Interviewer: The target is a DUF2726 domain-containing protein from Paenibacillus.

Target sequence: MWTLLSELLNQDDKYNNLIFTTQVYLKNLLNNTAKLNDEELSYVKHNSSVDFVIYYKLNKQPLLVIEVDGFSYHENNVQQSRRDVLKNGILKKYDLPLLRLATTGSNEEEKIKNELDKVLMGG

Starting minibinder: NSARRKKTERELDRIHDAHSAAMEALLQSYFDAFDATGSPAEKRRLKRDYNRRGHAILQEYKRRRAA

Co-folded model of the target and the binder:
């Protein structure tokens, strides 16, 4: 995934103003915790992280969160489903677009480009 | 016997925190350098350098977790 994102963001001039990073604490993507319920707040306080974040360089704003199944440390299936729901809900409350990818498949680059183009053109 | 010990939760947290701190510092350094330069050629060099350094930080994180 790192190499894919690095190459993708370098191969097209429309992505010149984008940079990405990995293992970002979810709490660092939120301006405050005012929209969080008690369960979500507990989840964020445990240093929950997201796999990748793409930023716009000029204002340093997060534009797209990418979660890759099996990229990082992961929990068992039952705990994973609940944590995915919490993470998705938190990102939605704070208007942070989320793209969730499987570990395999030839379509990941196209899916990432489509989401980036939506965010960049979604004016 | 010097059998390899399983990492404690505290040790895993330290590895994760060190990685997140290193990536945050690299990103901040990139933003500072980006703001300080007006040259498109220099900005492309900054992005390539950032990607190279970030990949190394990620590989070190993976190595420390597996060790």
């Amino acid at each position: 995934m790192w190499t894919l994102l690095s190459e993708l963001l370098n191969q097209d001039d429309k992505y010149n103003n984008l940079i990405f990073t990995t293992q970002v604490y979810l709490k660092n993507l939120l301006n405050n915790t005012a929209k969080l319920n008690d369960e979500e707040l507990s989840y964020v306080k445990h240093n929950s992280s997201v796999d990748f974040v793409i930023y716009y360089k000029l204002n340093k704003q997060p534009l797209l969160v990418i979660e890759v199944d099996g990229f990082s440390y992961h929990e068992n299936n039952v705990q994973q489903s609940r944590r995915d729901v919490l993470k998705n809900g938190i990102l939605k409350k704070y208007d942070l677009p989320l793209l969730r990818l499987a570990t395999t498949g030839s379509n990941e680059e196209e899916k990432i480009k489509n989401e980036l183009d939506k965010v960049l053109m979604g004016g | 016997n010097s059998a390899r010990r399983k990492k404690t939760e505290r040790e895993l947290d330290r590895i994760h925190d060190a990685h997140s701190a290193a990536m945050e510092a690299l990103l901040q350094s990139y933003f500072d350098a980006f703001d300080a330069t007006g040259s498109p050629a220099e900005k492309r060099r900054l992005k390539r350098d950032y990607n190279r350094r970030g990949h190394a930080i990620l590989q070190e994180y993976k190595r420390r977790r597996a060790a």

Designer: All structures and binding changes here are computed, not measured.

Interviewer: What would you anticipate from p.Leu27Thr in the binder?

Designer: A decline in predicted binding. Leu27, in the binder's first helix, rests on the target's strand residues Ile19, Thr21 and Tyr55. The mutant has no reliable pose, perhaps because threonine is too short and polar for that patch. The starting design remains the reference.

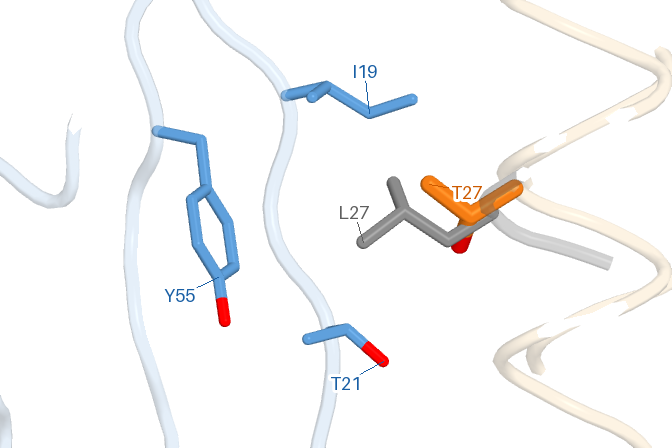
p.Leu27Thr by target Ile19, Thr21 and Tyr55, with the old side chain gray, the new orange and target residues blue. Throughout, dashed lines are the polar contacts of just the one model drawn; a bond that most other predictions lack is treated as absent in the text.

Interviewer: Is predicted binding increased, decreased or unchanged by p.Phe31Tyr + p.Tyr50Leu?

Designer: Essentially unchanged, so the reference stays. Binder Tyr31 keeps phenylalanine's contacts with target Ile19 and Lys60, though not Lys57. On the second helix, binder Leu50 still meets target Ile19 but lacks the hydroxyl that bonded to the target's Phe20 backbone. That bond seems dispensable in this combination.

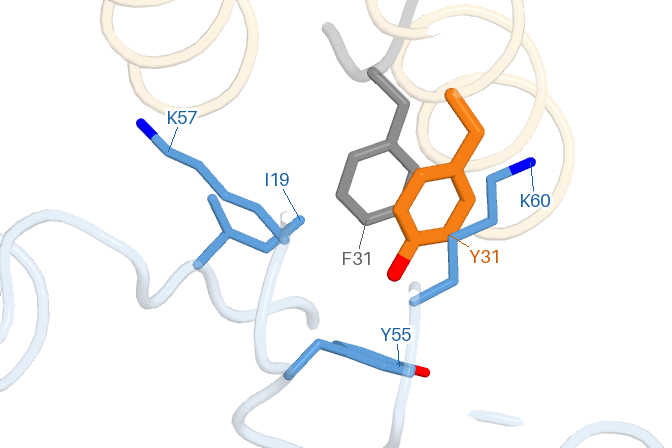
p.Phe31Tyr with target Ile19, Tyr55, Lys57 and Lys60.

Interviewer: Does p.Met23Lys impair predicted binding?

Designer: Yes, and it is dropped. Binder Met23 lies against target Trp2, Thr21 and Thr22, while the lysine mutant cannot be placed with confidence. Burying a charge there is probably costly.

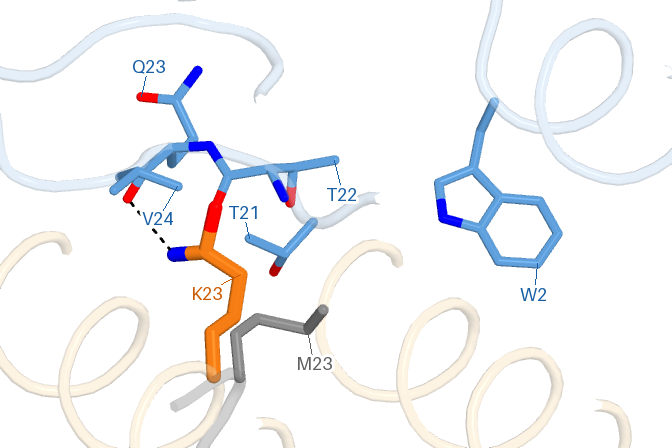
p.Met23Lys near target Trp2, Thr21 and Thr22.

Interviewer: Briefly, p.Asn51Phe and binding?

Designer: It improves the prediction and becomes the reference. Binder Asn51, in the second helix, hydrogen-bonds to target Ser6. Phenylalanine gives up that bond, keeps the backbone bond to target Trp2, and spreads across Ser6, Leu9, Asn10, Ile19 and Phe20. The ring apparently fills a largely hydrophobic space between the target's helix and strand.

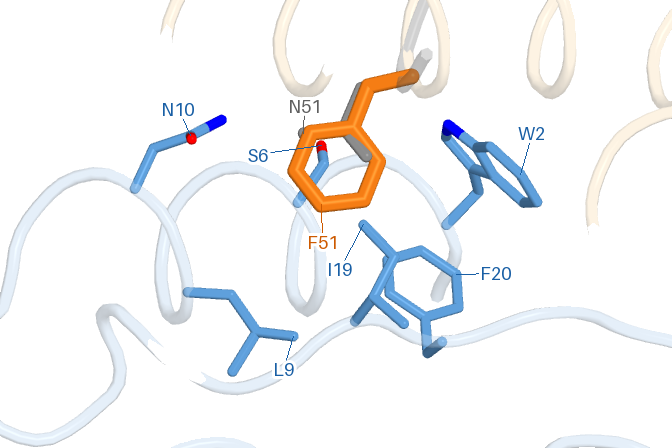
p.Asn51Phe among target Trp2, Ser6, Leu9, Asn10, Ile19 and Phe20.

Interviewer: What would you expect from p.Tyr50Phe + p.Phe51Thr?

Designer: A predicted decline, so neither is kept. Binder Phe50 retains its packing but cannot bond to the target's Phe20 backbone. Binder Thr51 hydrogen-bonds to target Asn10 but no longer reaches Leu9, Ile19 or Phe20. I suspect the lost ring, although the substitutions are not separated.

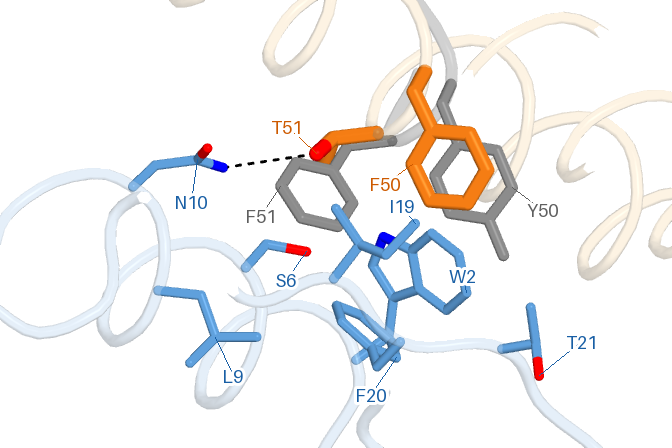
p.Tyr50Phe + p.Phe51Thr by target Ser6, Asn10, Ile19 and Phe20.

Interviewer: How would you classify p.Lys47Gln + p.Leu58His + p.Lys62Leu?

Designer: Predicted binding is greatly increased, and this becomes the reference. All three sit in the binder's second helix. Lys47 bonds to the target's backbone but lies near the positive charge of target Lys57. Neutral Gln47 hydrogen-bonds to that lysine and to target Asn10, plausibly turning repulsion into attraction. Binder His58 adds target Thr22 to its Trp2 and Phe71 contacts, while binder Leu62 only grazes Phe71. Elsewhere, binder Asp13 gains hydrogen bonds to target Tyr73. The credit belongs to the set.

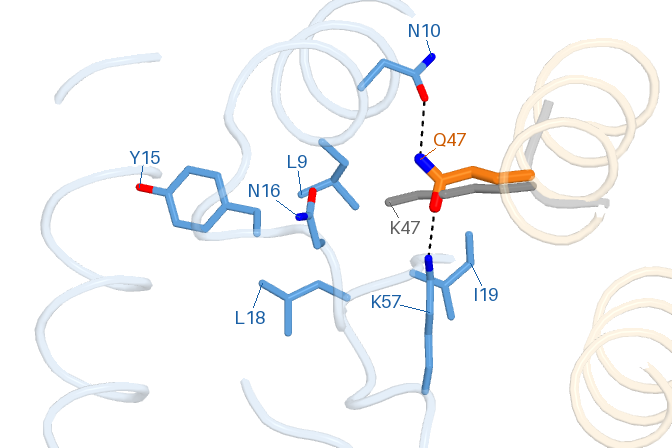
p.Lys47Gln near target Leu9, Asn10, Ile19 and Lys57.

Interviewer: Is p.Gln47Lys + p.Phe51Asn + p.His58Leu predicted to impair binding?

Designer: Yes, severely, and the reference stands. These reversions put binder Lys47 back beside target Lys57, remove the ring's packing at binder position 51, and leave binder Leu58 touching only target Trp2. Binder Leu62 remains, so it seems unable to sustain the gain alone.

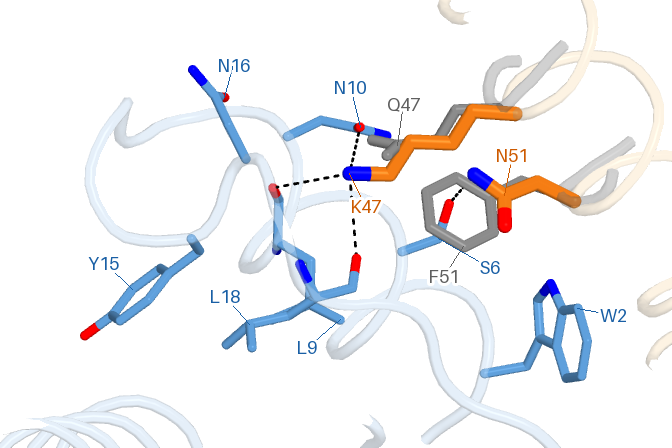
p.Gln47Lys + p.Phe51Asn by target Trp2, Ser6, Leu9 and Leu18.

Interviewer: In short, p.Ser20Glu + p.Phe51Val?

Designer: The pair strongly impairs predicted binding and is discarded. Binder Ser20, in the first helix, hydrogen-bonds to the backbone of target Gln23; glutamate merely rests against that loop. Binder Val51 just brushes target Trp2 and Ser6. Valine is hydrophobic, but probably too small to replace the ring.

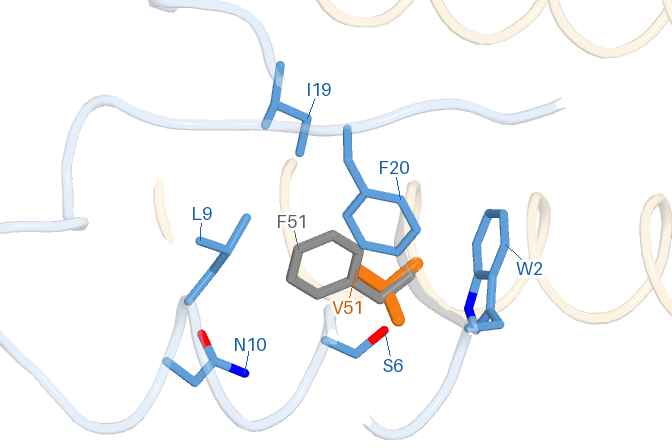
p.Phe51Val with target Trp2, Ser6, Leu9, Ile19 and Phe20.

Interviewer: What do you anticipate for p.Asp13Val + p.Ser20Arg?

Designer: Weaker predicted binding, so the reference holds. Binder Val13 loses aspartate's hydrogen bonds to target Tyr73. Binder Arg20 trades the bond to the target's Gln23 backbone for one to Tyr25. Either change could be responsible.

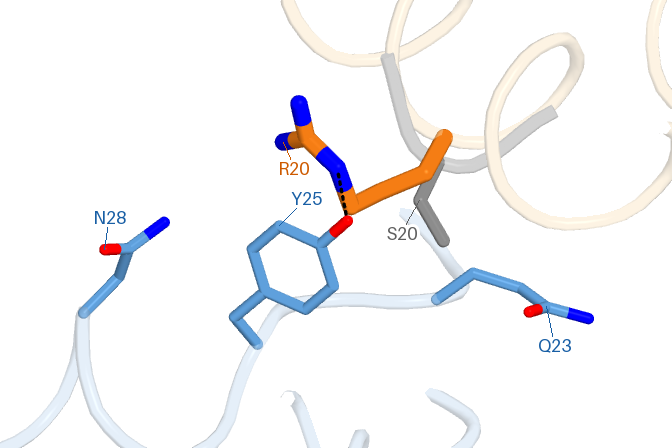
p.Ser20Arg beside target Gln23, Tyr25 and Asn28.

Interviewer: Increased, decreased or unchanged with p.Phe51Thr + p.Arg65Lys?

Designer: Predicted binding is sharply decreased, and neither carries forward. Binder Thr51 scarcely reaches the target. Near the binder's C terminus, Arg65 lies against target Tyr73 and bonds to the Phe71 backbone, whereas lysine makes no lasting contact. Binder Asp13 also loses its bonds to target Tyr73, so two separate patches appear to loosen.

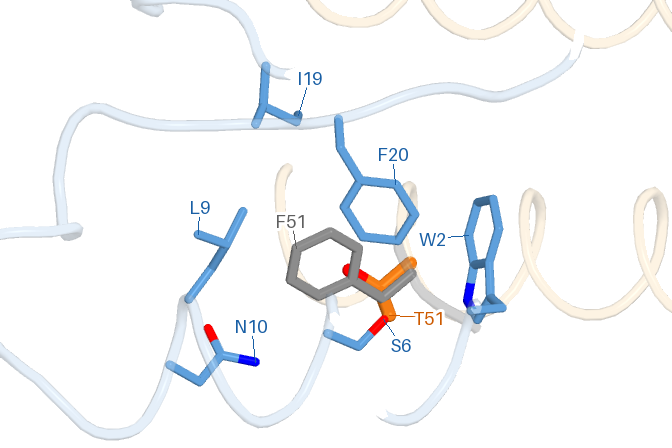
p.Phe51Thr with target Trp2, Ser6, Leu9, Ile19 and Phe20.

Interviewer: Does p.Asp17Ile + p.His55Val harm predicted binding?

Designer: Yes, greatly, so the reference is retained. Binder Asp17, in the first helix, hydrogen-bonds to target Tyr25, which isoleucine only skims. On the second helix, binder Val55 still touches target Trp2, as histidine does. The missing bond is a plausible cause, but the smaller side chain against tryptophan may matter too.

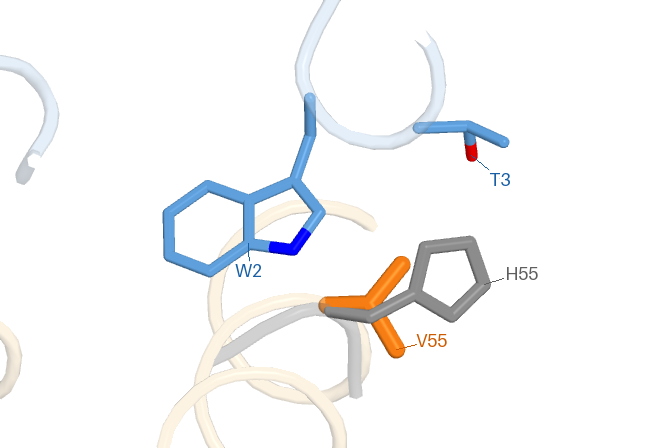
p.His55Val next to target Trp2 and Thr3.

Interviewer: Briefly, p.Glu9Gln + p.His19Thr?

Designer: Predicted binding improves, giving a new reference. In the binder's first helix, Glu9 grazes target His74, and glutamine has no stable contact. Binder Thr19 keeps histidine's contact with target Gln23 but loses Thr22. Contacts are lost elsewhere too, so they do not explain the gain.

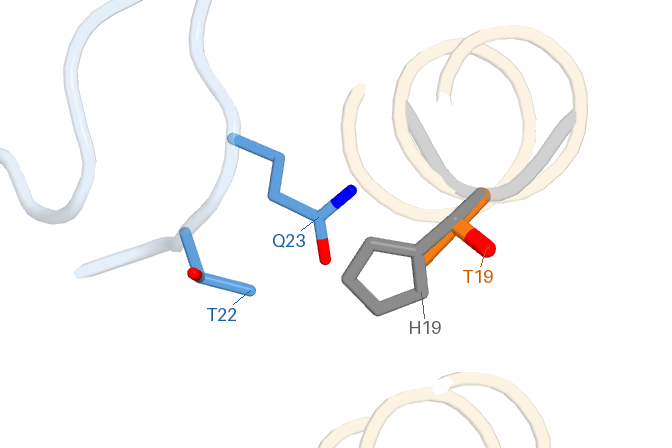
p.His19Thr beside target Thr22 and Gln23.

Interviewer: What would you expect of p.Leu27Trp?

Designer: A decline in the prediction, so leucine stays. Tryptophan adds target Ile19 and Lys60 to the Thr21 and Tyr55 contacts. However, binder Asp35 loses its salt bridge to target Lys60, and binder Gln47 and Phe51 come away from target Ile19. The bulky ring seems to displace its neighbours.

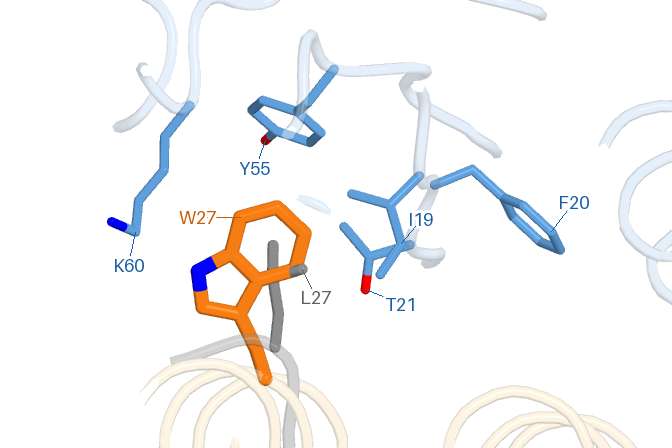
p.Leu27Trp among target Ile19, Thr21, Tyr55 and Lys60.

Interviewer: How do you classify p.Ser20Glu + p.His55Lys + p.Arg65Lys?

Designer: Decreased predicted binding, with no change of reference. Binder Glu20 bonds to target Asn28 instead of the Gln23 backbone. Binder Lys55 still meets target Trp2, while binder Lys65 only brushes Tyr73, where arginine packs. Serine's short reach may suit this loop best, but no mutant isolates that.

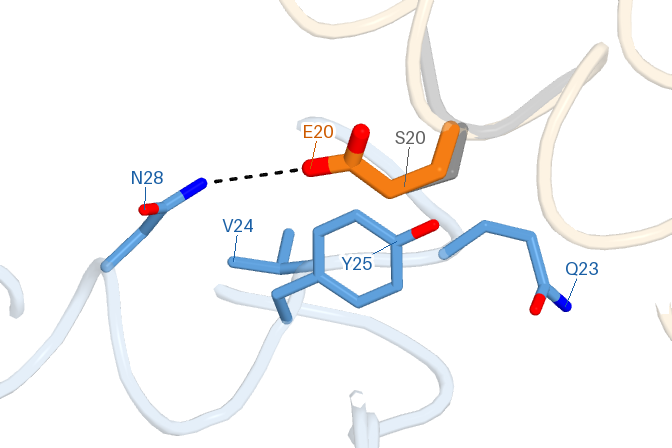
p.Ser20Glu by target Gln23, Val24, Tyr25 and Asn28.

Interviewer: Does p.Thr19Met + p.Met23Leu + p.Leu27Asn impair predicted binding?

Designer: Yes, severely, and it is set aside. These positions on the binder's first helix cover target Gln23, Trp2, Thr22, Thr21 and Tyr55, and the mutant has no dependable pose. Polar Asn27 is a suspect, given the earlier threonine result, though the others may contribute.

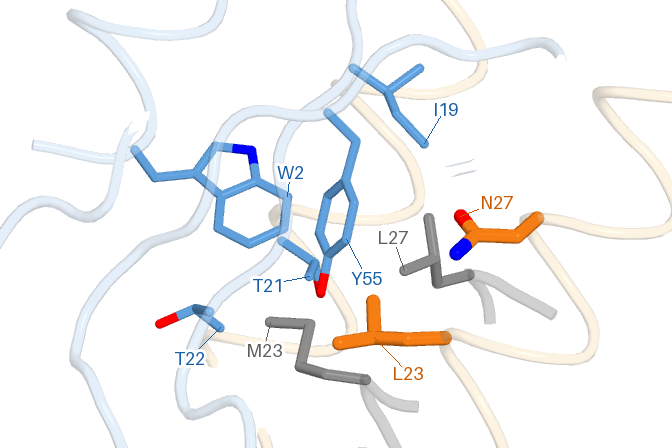
p.Met23Leu + p.Leu27Asn near target Trp2, Ile19, Thr21, Thr22 and Tyr55.

Interviewer: p.Tyr30Lys?

Designer: It greatly impairs predicted binding and is not kept. Binder Lys30, in the first helix, touches target Ile19 as tyrosine does, but binder Gln47 and Phe51 lose their contacts with that isoleucine. The aromatic ring probably supports this cluster, and a positive charge near target Lys57 may also be unwelcome.

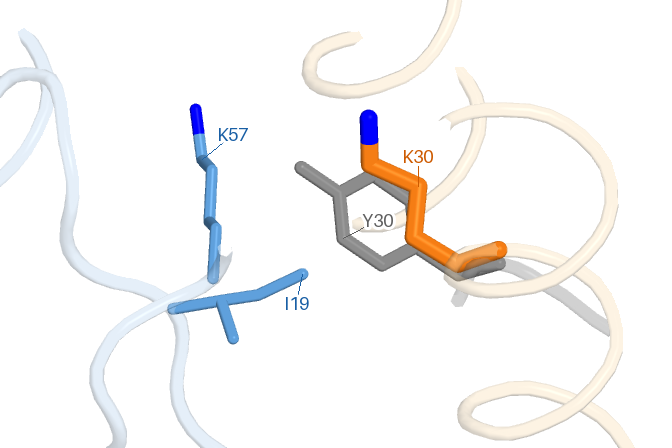
p.Tyr30Lys with target Ile19 and Lys57.

Interviewer: Which design is best overall?

Designer: The one carrying p.Glu9Gln + p.His19Thr + p.Lys47Gln + p.Asn51Phe + p.Leu58His + p.Lys62Leu. Its modelled interface is confident, and its predicted binding far exceeds that of the start.

Final sequence: NSARRKKTQRELDRIHDATSAAMEALLQSYFDAFDATGSPAEKRRLQRDYFRRGHAIHQEYLRRRAA

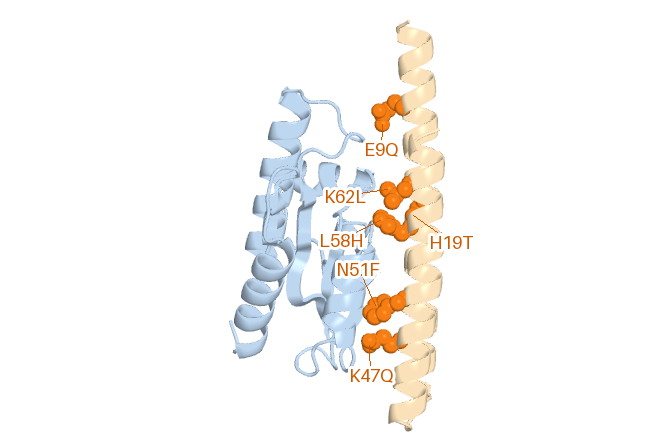
The final complex, with the target pale blue, the binder pale orange and side chains differing from the start as orange spheres.

Interviewer: What does this target want from a binder?

Designer: The predictions favor close hydrophobic packing around target Trp2, Ile19 and Thr21. Single substitutions support a phenylalanine at binder position 51, tyrosine at 30, uncharged methionine at 23 and mid-sized leucine at 27.

Combined substitutions, which are less conclusive, favor a neutral hydrogen-bonding residue at binder position 47, histidines at 55 and 58, and threonine at 19. They also support keeping binder Asp17, Ser20 and Arg65 against the target's loops at Gln23, Tyr25 and Tyr73.

The predictions argue against small side chains at binder position 51, polar or oversized ones at 27, and lysine at 23, 30 or, probably, 47.